Researcher: The target is a restriction endonuclease type II-like domain-containing protein from Ktedonobacteria.

Target sequence: MSTAPFTPPTSYIEDRFFSFWQKHDIPYQLIRQYQIGPYYADFAHPESHVVIEIDGKAYHSTPEQVARDQRRQDQLEQWGWTVIRFIGSQVYRDPVRTIYRARNTIERQLYI

Starting antibody Fv: VH: QITLKESGPTLVKPTQTLTLTCTVSGFSLTKYDVHWIRQPPGKALEWLGVILISGSTNYNAAFMSRLTITKDNSKNQVVLTMNNMDPVDTATYYCARFDVDDLAFAYWGQGTLVTVSS VL: DIQMTQSPSSLSASVGDRVTITCKASQDISKFLAWYQQKPGKAPKLLIYDASTRATGVPDRFSGSGYGTDFTFTISSLQPEDIATYFCQQTYSPPYTFGQGTKLEIK

Co-folded model of the target and the binder:
Amino acid sequence: MSTAPFTPPTSYIEDRFFSFWQKHDIPYQLIRQYQIGPYYADFAHPESHVVIEIDGKAYHSTPEQVARDQRRQDQLEQWGWTVIRFIGSQVYRDPVRTIYRARNTIERQLYI
Amino acid sequence: QITLKESGPTLVKPTQTLTLTCTVSGFSLTKYDVHWIRQPPGKALEWLGVILISGSTNYNAAFMSRLTITKDNSKNQVVLTMNNMDPVDTATYYCARFDVDDLAFAYWGQGTLVTVSS
Amino acid sequence: DIQMTQSPSSLSASVGDRVTITCKASQDISKFLAWYQQKPGKAPKLLIYDASTRATGVPDRFSGSGYGTDFTFTISSLQPEDIATYFCQQTYSPPYTFGQGTKLEIK
């Protein structure tokens, strides 16, 4: 038995995103590898129902991978989550912009 | 047309509290953060702090004991309050909008010079 | 806090000259640097963001380059209306910090 979470390993691109999030003192706590049904979100802010996905595999996605990713996103949205997705190269080259876009998504859900 | 305009006293005595108002037009305070930045005469600009769309604030640690930023979304106003003014606080005070697409301040108010002297 | 150091502090040049100003960050700030122009009695005007991207409406004679800690701002052919103070700003992390400025004069 264990209700202890089984979580997938984090990637270094996810670590980069999180490091910038903390460095900018953004006032929303993100939960890493948050389980929603069968899925593990890279980051979640449950109070706003926002999921942040960083896709390290977006390069050269096949039609099958695109369809699977869309079904995952449709399912999360059906369950009431707002999903914002970044490509790993965006996080690598442009981390400051990605954290502010994610923060703005959280704020839009909480305060609009 | 996006505009910001600072208003308030131009002369303040030492120890008094400064209150400045930034009135914005052409955008909503429910969609953009507004920052306060000052420039002492002949010196570099200093970032003071920001009020987020949520109303949460983040202040430069050098000023945070004396600084409060508030806003009223319906009046399009952001208010800076700085306690215990000193002659070294003499500066032009600006409000500015930070744009995520630029990661920079593309829109500034005209600024207001505040002189702190007996 | 990230310190921004500009060089030179002042500069005289003739119309038509190429002008170069440098900015050094006390730590790696990637590309997250902006350049501003400020004329006496006026608010700063954004010229360059992301180290090298010109803001809308900024003439082609203004350019920026650099990555990491060392950044360069260039005016390719100085015009009379370019008399101003120029300064850099890091946008890597709060508190956002500015260079002390370079005062540019025409001979």
């Amino acid at each position: 038995m264990s209700t202890a979470p089984f979580t997938p390993p984090t990637s270094y691109i996810e670590d980069r995103f999180f490091s910038f999030w903390q460095k900018h003192d953004i006032p929303y706590q993100l939960i890493r590898q948050y389980q929603i049904g069968p899925y593990y979100a890279d980051f979640a802010h449950p109070e706003s129902h926002v999921v942040i996905e960083i896709d390290g595999k977006a390069y050269h996605s096949t039609p099958e991978q695109v369809a699977r990713d869309q079904r995952r996103q449709d399912q999360l949205e059906q369950w009431g989550w707002t999903v914002i997705r970044f490509i790993g190269s965006q996080v690598y080259r442009d981390p400051v912009r990605t954290i502010y876009r994610a923060r703005n998504t959280i704020e839009r859900q909480l305060y609009i | 047309q996006i505009t910001l305009k600072e208003s308030g006293p131009t002369l303040v005595k030492p120890t008094q509290t400064l209150t400045l108002t930034c009135t914005v037009s052409g955008f909503s305070l429910t969609k953009y953060d507004v920052h306060w930045i000052r420039q002492p005469p002949g010196k570099a600009l200093e970032w003071l702090g920001v009020i987020l769309i949520s109303g949460s604030t983040n202040y430069n640690a050098a000023f945070m004991s004396r600084l409060t930023i508030t806003k009223d979304n319906s009046k399009n106003q952001v208010v800076l309050t700085m306690n215990n003014m000193d002659p070294v606080d003499t500066a032009t005070y600006y409000c500015a909008r930070f744009d995520v697409d630029d990661l920079a301040f593309a829109y500034w108010g005209q600024g207001t010079l505040v002189t702190v002297s007996s | 806090d990230i310190q921004m150091t500009q060089s030179p502090s002042s500069l005289s040049a003739s119309v038509g000259d190429r002008v170069t100003i440098t900015c050094k960050a006390s730590q790696d700030i990637s590309k997250f640097l902006a350049w501003y122009q400020q004329k006496p009695g006026k608010a700063p005007k954004l010229l360059i963001y992301d180290a090298s991207t010109r803001a809308t409406g900024v003439p082609d004679r203004f350019s920026g380059s650099g990555y990491g800690t060392d950044f360069t701002f260039t005016i390719s052919s100085l015009q009379p209306e370019d008399i101003a103070t120029y300064f850099c700003q890091q946008t890597y992390s709060p508190p956002y910090t500015f260079g002390q400025g370079t005062k540019l004069e025409i001979k």

Modeller: All structures and binding effects here are computed predictions, with no experimental test behind them.

Researcher: The first trial is L:Phe32Leu, with H: and L: marking the antibody's heavy and light chains, target residues unprefixed, and each chain numbered sequentially. What happens?

Modeller: L:Phe32, in CDR-L1, rests against Asp94, Pro95 and Val96. Leucine is predicted to weaken binding greatly, so the starting design remains the reference, the best so far. The variant has no reliable pose, but a flat ring may cover this patch better than a smaller, branched side chain.

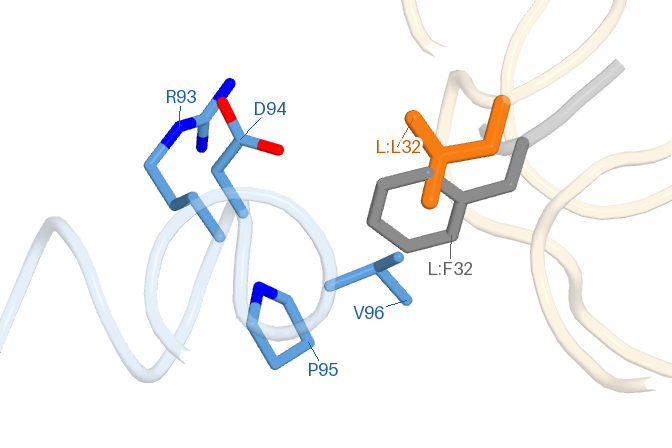
L:Phe32Leu beside Arg93, Asp94, Pro95 and Val96, with the old side chain gray, the new one orange and target residues blue. Only one of the repeated predictions is pictured each time, with dashes for its possible hydrogen bonds; some don't hold up in repeat predictions, and the text doesn't count them.

Researcher: What about H:Ser56Met in CDR-H2?

Modeller: The serine only grazes Pro27. With methionine, predicted affinity is essentially unchanged, and the reference stays. The longer side chain lies against Pro27 and Tyr28, but that added contact seems to be worth little.

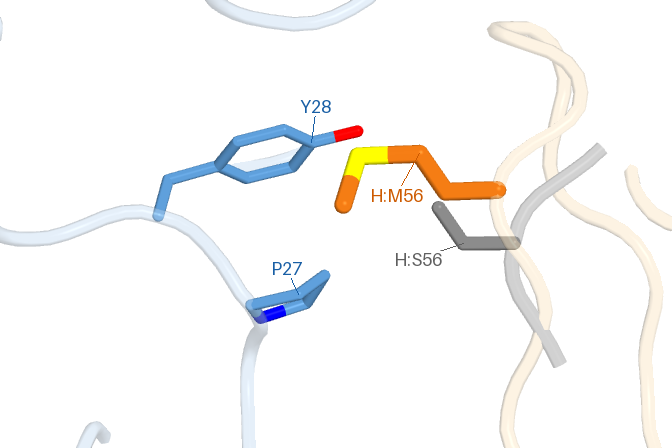
H:Ser56Met with Pro27 and Tyr28.

Researcher: And L:Pro94His in CDR-L3?

Modeller: The proline sits against His24. Histidine ranks better, and this variant becomes the reference. It keeps that contact, hydrogen bonds to Asp25 and forms a backbone-to-backbone hydrogen bond with Lys23. H:Asn58 and L:Thr91 also gain hydrogen bonds, to the Asp25 backbone and to His24. This polar network probably outweighs the loss of two links, H:Asp101 to Arg101 and the L:Tyr92 hydrogen bond to Lys23.

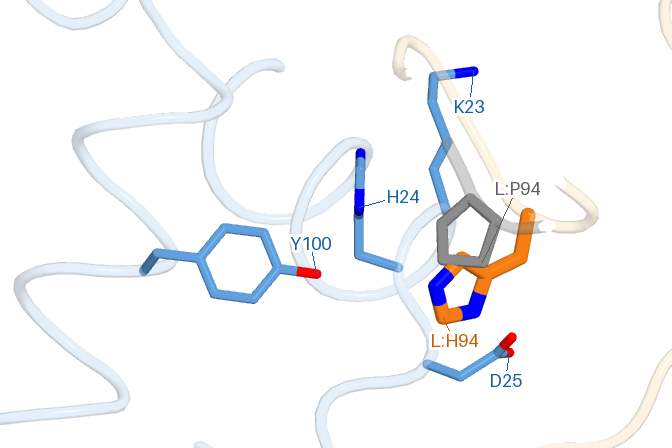
L:Pro94His with Lys23, His24, Asp25 and Tyr100.

Researcher: How does H:Leu52Trp fare?

Modeller: This CDR-H2 leucine touches Pro27. Tryptophan is predicted to strengthen binding and is carried forward. Its broad ring reaches His24, Asp25, Ile26, Pro27 and Tyr100, while H:Asn58 shifts its hydrogen bond to the Asp25 side chain and H:Ser54 loses one to Tyr28. A better fit against this target loop may account for the gain.

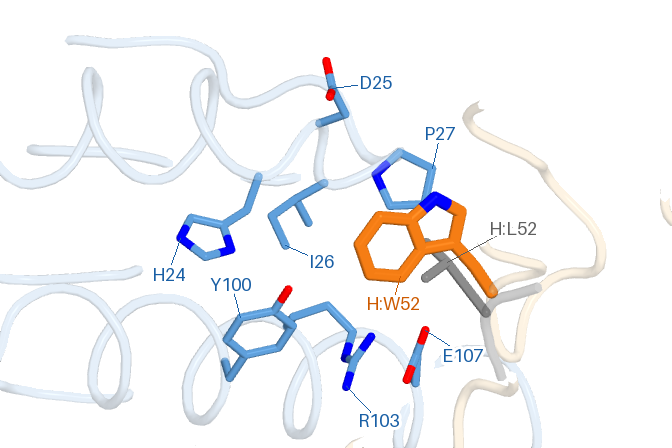
H:Leu52Trp with the His24 to Pro27 stretch and Tyr100.

Researcher: What does H:Leu103Asp do in CDR-H3?

Modeller: The leucine lies against Val96 and Arg97 on a target helix. Predicted affinity decreases sharply, and no dependable pose emerges. Although aspartate might seem a partner for Arg97, the site probably needs nonpolar bulk against the valine and the arginine's hydrocarbon stem.

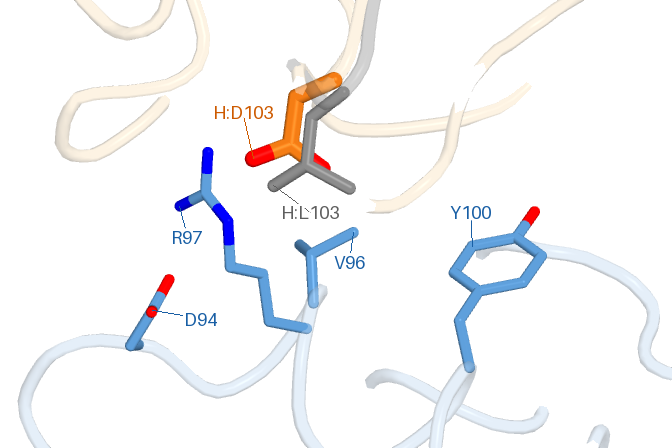
H:Leu103Asp overlaid on the reference pose, near Val96 and Arg97.

Researcher: And H:Ser54Asn?

Modeller: In the reference, this CDR-H2 serine contacts Tyr28. The variant ranks far worse. It cannot be placed on the target with confidence, so the cause is uncertain, though there may be room for only a small side chain.

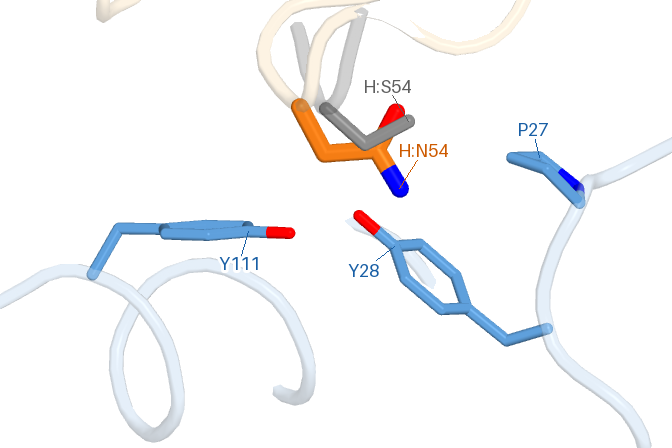
H:Ser54Asn overlaid on the reference pose, near Pro27, Tyr28 and Tyr111.

Researcher: What about its neighbor, with H:Ile53Tyr?

Modeller: The isoleucine leans on Glu107 in a target helix. Tyrosine is predicted to weaken binding severely. There is no trustworthy pose to inspect, but the long, rigid ring may not fit where the compact isoleucine does.

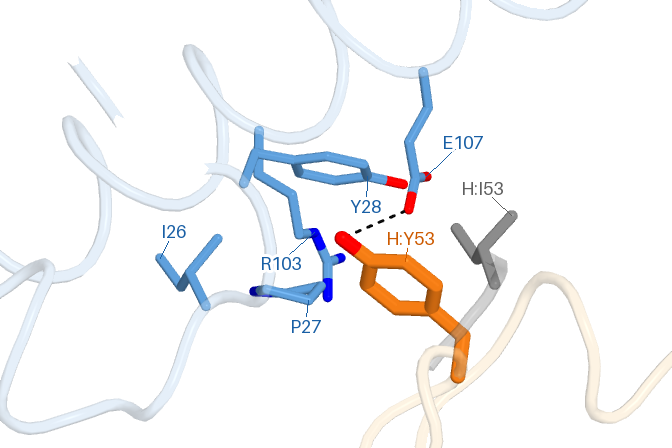
H:Ile53Tyr with Pro27, Tyr28, Arg103 and Glu107.

Researcher: How does H:Trp52Tyr compare?

Modeller: Tryptophan spans His24 through Pro27 and reaches Tyr100. Tyrosine ranks worse. It hydrogen bonds to the His24 backbone but retains packing only with Pro27, and L:His94 loses its own bond to that backbone. The new hydrogen bond apparently does not repay those losses.

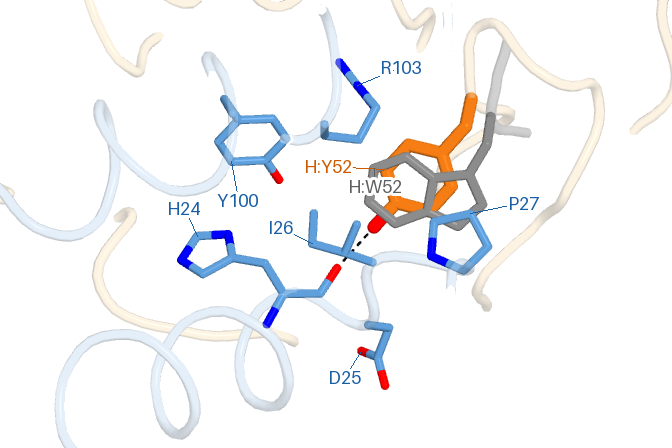
H:Trp52Tyr with His24, Asp25, Ile26, Pro27 and Tyr100.

Researcher: What follows from H:Asp102Ile?

Modeller: This CDR-H3 aspartate makes only glancing contact with Arg97. Predicted affinity stays about level, and the mutation is not kept. Isoleucine hardly reaches Arg97 either, which suggests that neither charge nor hydrophobicity matters much here.

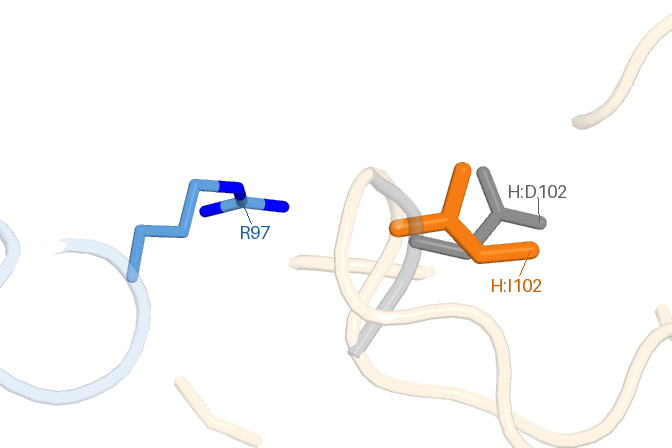
H:Asp102Ile beside Arg97.

Researcher: And H:Asn58Lys in CDR-H2?

Modeller: The asparagine rests on Asp25 and hydrogen bonds to it. With lysine, predicted affinity decreases. It forms a salt bridge with Asp25, but H:Trp52 loses contact with Ile26 and Tyr100. The charge pair may cost more in neighboring packing than it provides.

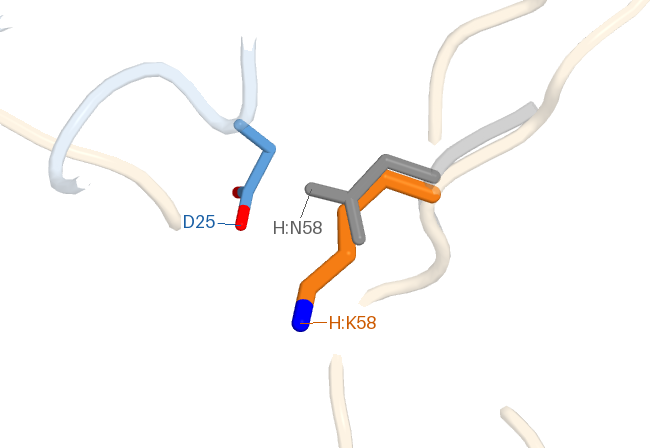
H:Asn58Lys beside Asp25.

Researcher: What happens with H:Asp101Lys?

Modeller: This CDR-H3 aspartate hydrogen bonds to Arg97 through its backbone. The charge reversal ranks far worse and gives no reliable pose. Repulsion is a plausible cause, since lysine would bring positive charge close to Arg97 and Arg101.

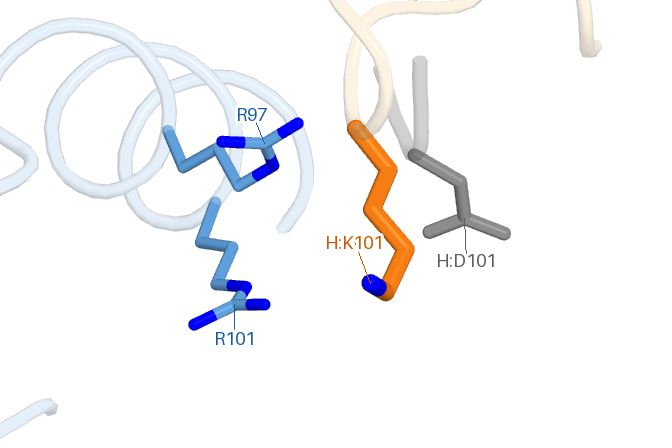
H:Asp101Lys overlaid on the reference pose, near Arg97 and Arg101.

Researcher: How about L:Tyr96Phe in CDR-L3?

Modeller: In the reference, the tyrosine touches His24 and hydrogen bonds to it. Predicted affinity increases, making this variant the new reference. Phenylalanine keeps the ring contact without the hydrogen bond, and H:Ser56 loses contact with Pro27. These contacts do not explain the gain. Perhaps the hydroxyl's bond did not repay the cost of removing it from water.

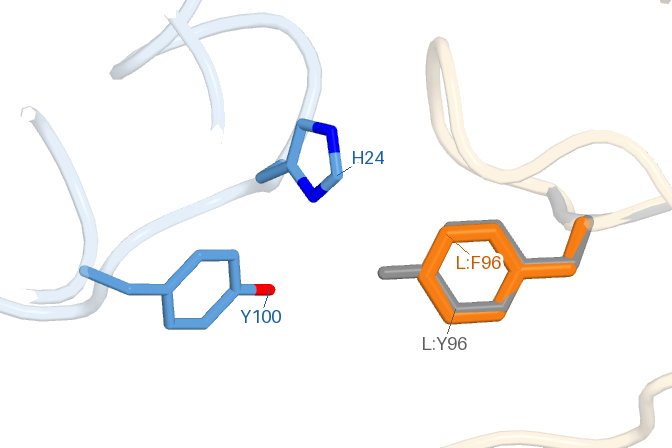
L:Tyr96Phe with His24 and Tyr100.

Researcher: What does H:Trp52Leu do in this background?

Modeller: Tryptophan still covers His24 through Pro27, plus Tyr100. Returning to leucine is predicted to weaken binding. Leucine touches only Pro27, and the H:Asn58 hydrogen bond moves back from the Asp25 side chain to its backbone, mirroring the earlier comparison.

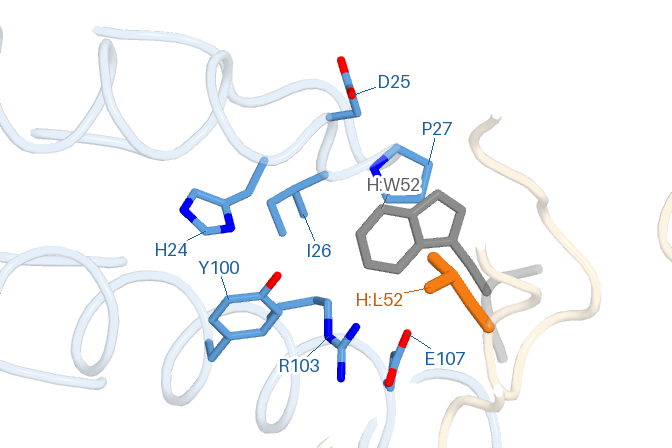
H:Trp52Leu with the His24 to Pro27 stretch and Tyr100.

Researcher: And H:Trp52Ile?

Modeller: The same tryptophan contacts are at stake. Isoleucine ranks about the same, so the reference keeps tryptophan. Like leucine, it touches only Pro27, but now H:Ser54 hydrogen bonds to Tyr28, H:Ser56 meets Pro27, and H:Asp33 is no longer close to the like-charged Glu107. These adjustments may compensate for the smaller side chain, suggesting that the fit of the whole loop matters more than size alone.

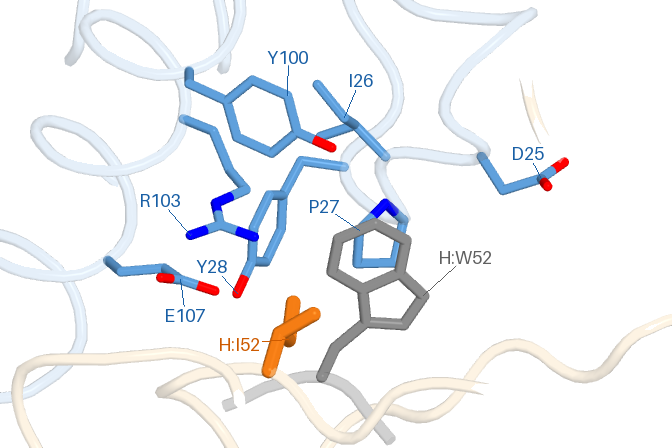
H:Trp52Ile with Pro27, Tyr28, Tyr100 and Glu107.

Researcher: What about H:Leu103Pro?

Modeller: Leucine contacts both Val96 and Arg97. Proline is predicted to weaken binding greatly. It retains only Val96, and L:Phe32 trades its Asp94 contact for Phe20. Proline is nonpolar, but it is probably too short and may also distort CDR-H3.

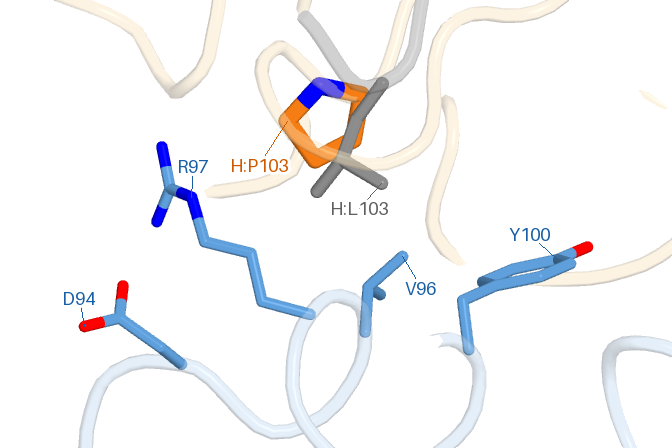
H:Leu103Pro with Asp94, Val96, Arg97 and Tyr100.

Researcher: How does H:Leu103Ser fare?

Modeller: It replaces the same leucine against Val96 and Arg97, and predicted affinity decreases steeply. Serine just brushes Val96, and L:Phe32 again leaves Asp94. A small polar group probably leaves this helix surface uncovered, which a new hydrogen bond from L:Lys31 to the Arg93 backbone does not appear to offset.

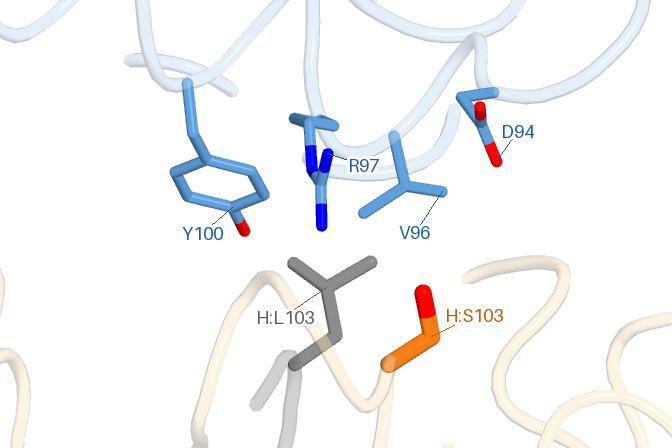
H:Leu103Ser with Asp94, Val96, Arg97 and Tyr100.

Researcher: What does L:His94Arg do?

Modeller: The histidine lies against His24 and hydrogen bonds to Asp25 and to the backbones of Lys23 and His24. Arginine ranks worse. It keeps the Lys23 bond and His24 packing, but exchanges the other two bonds for one to Tyr100. H:Asn58 also loses its bond to Asp25, and H:Trp52 its contact with His24. The compact histidine seems better suited to this network.

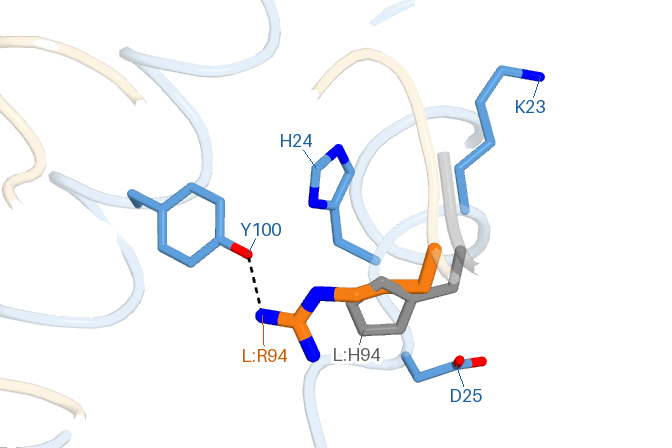
L:His94Arg with Lys23, His24, Asp25 and Tyr100.

Researcher: And H:Leu103Gln?

Modeller: Leucine's partners are again Val96 and Arg97. Glutamine ranks far worse, with no credible pose. It is close to leucine in size but polar, so together with aspartate, proline and serine it suggests that the position needs both reach and hydrophobicity.

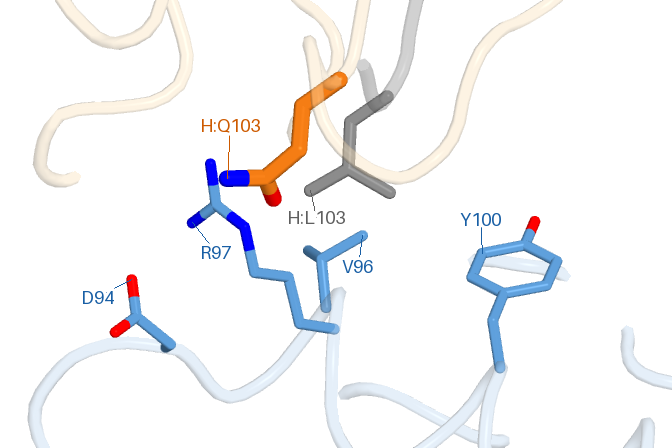
H:Leu103Gln with Asp94, Val96, Arg97 and Tyr100.

Researcher: Which design ranks best overall?

Modeller: The one carrying H:Leu52Trp/L:Pro94His/L:Tyr96Phe. It ranks far better than the start, and its interface is predicted with confidence.

Its sequence is: VH: QITLKESGPTLVKPTQTLTLTCTVSGFSLTKYDVHWIRQPPGKALEWLGVIWISGSTNYNAAFMSRLTITKDNSKNQVVLTMNNMDPVDTATYYCARFDVDDLAFAYWGQGTLVTVSS VL: DIQMTQSPSSLSASVGDRVTITCKASQDISKFLAWYQQKPGKAPKLLIYDASTRATGVPDRFSGSGYGTDFTFTISSLQPEDIATYFCQQTYSHPFTFGQGTKLEIK

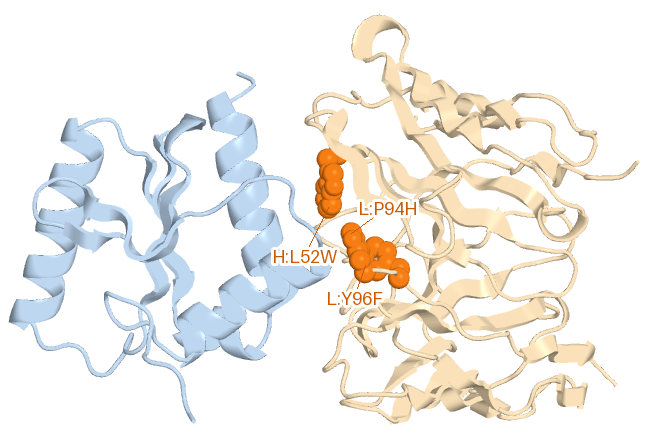
The whole final complex, with the target pale blue, the antibody pale orange and the side chains of H:Leu52Trp/L:Pro94His/L:Tyr96Phe as orange spheres.

Researcher: What does this target want from a binder?

Modeller: The predictions favor nonpolar cover over Pro95, Val96 and Arg97, from an aromatic ring at L:Phe32 and a full-length aliphatic side chain at H:Leu103. They also place complementary charges at the interface, with L:Lys31 meeting Asp94, L:Asp50 meeting Arg97 and H:Asp33 meeting Arg103, although no trial isolates those pairs.

Along Lys23 to Pro27, they favor compact hydrogen-bonding side chains at L:His94 and H:Asn58, a ring without a hydroxyl at L:Phe96, and H:Trp52, where isoleucine does about as well but leucine and tyrosine do not. H:Ser56 and H:Asp102 each tolerate the one replacement tried.

They disfavor shortening H:Leu103 or making it polar, replacing the L:Phe32 ring with leucine, enlarging H:Ile53 or H:Ser54, and reversing the charge of H:Asp101. Long, positively charged replacements for H:Asn58 or L:His94 also rank worse, even when they form a new salt bridge or hydrogen bond.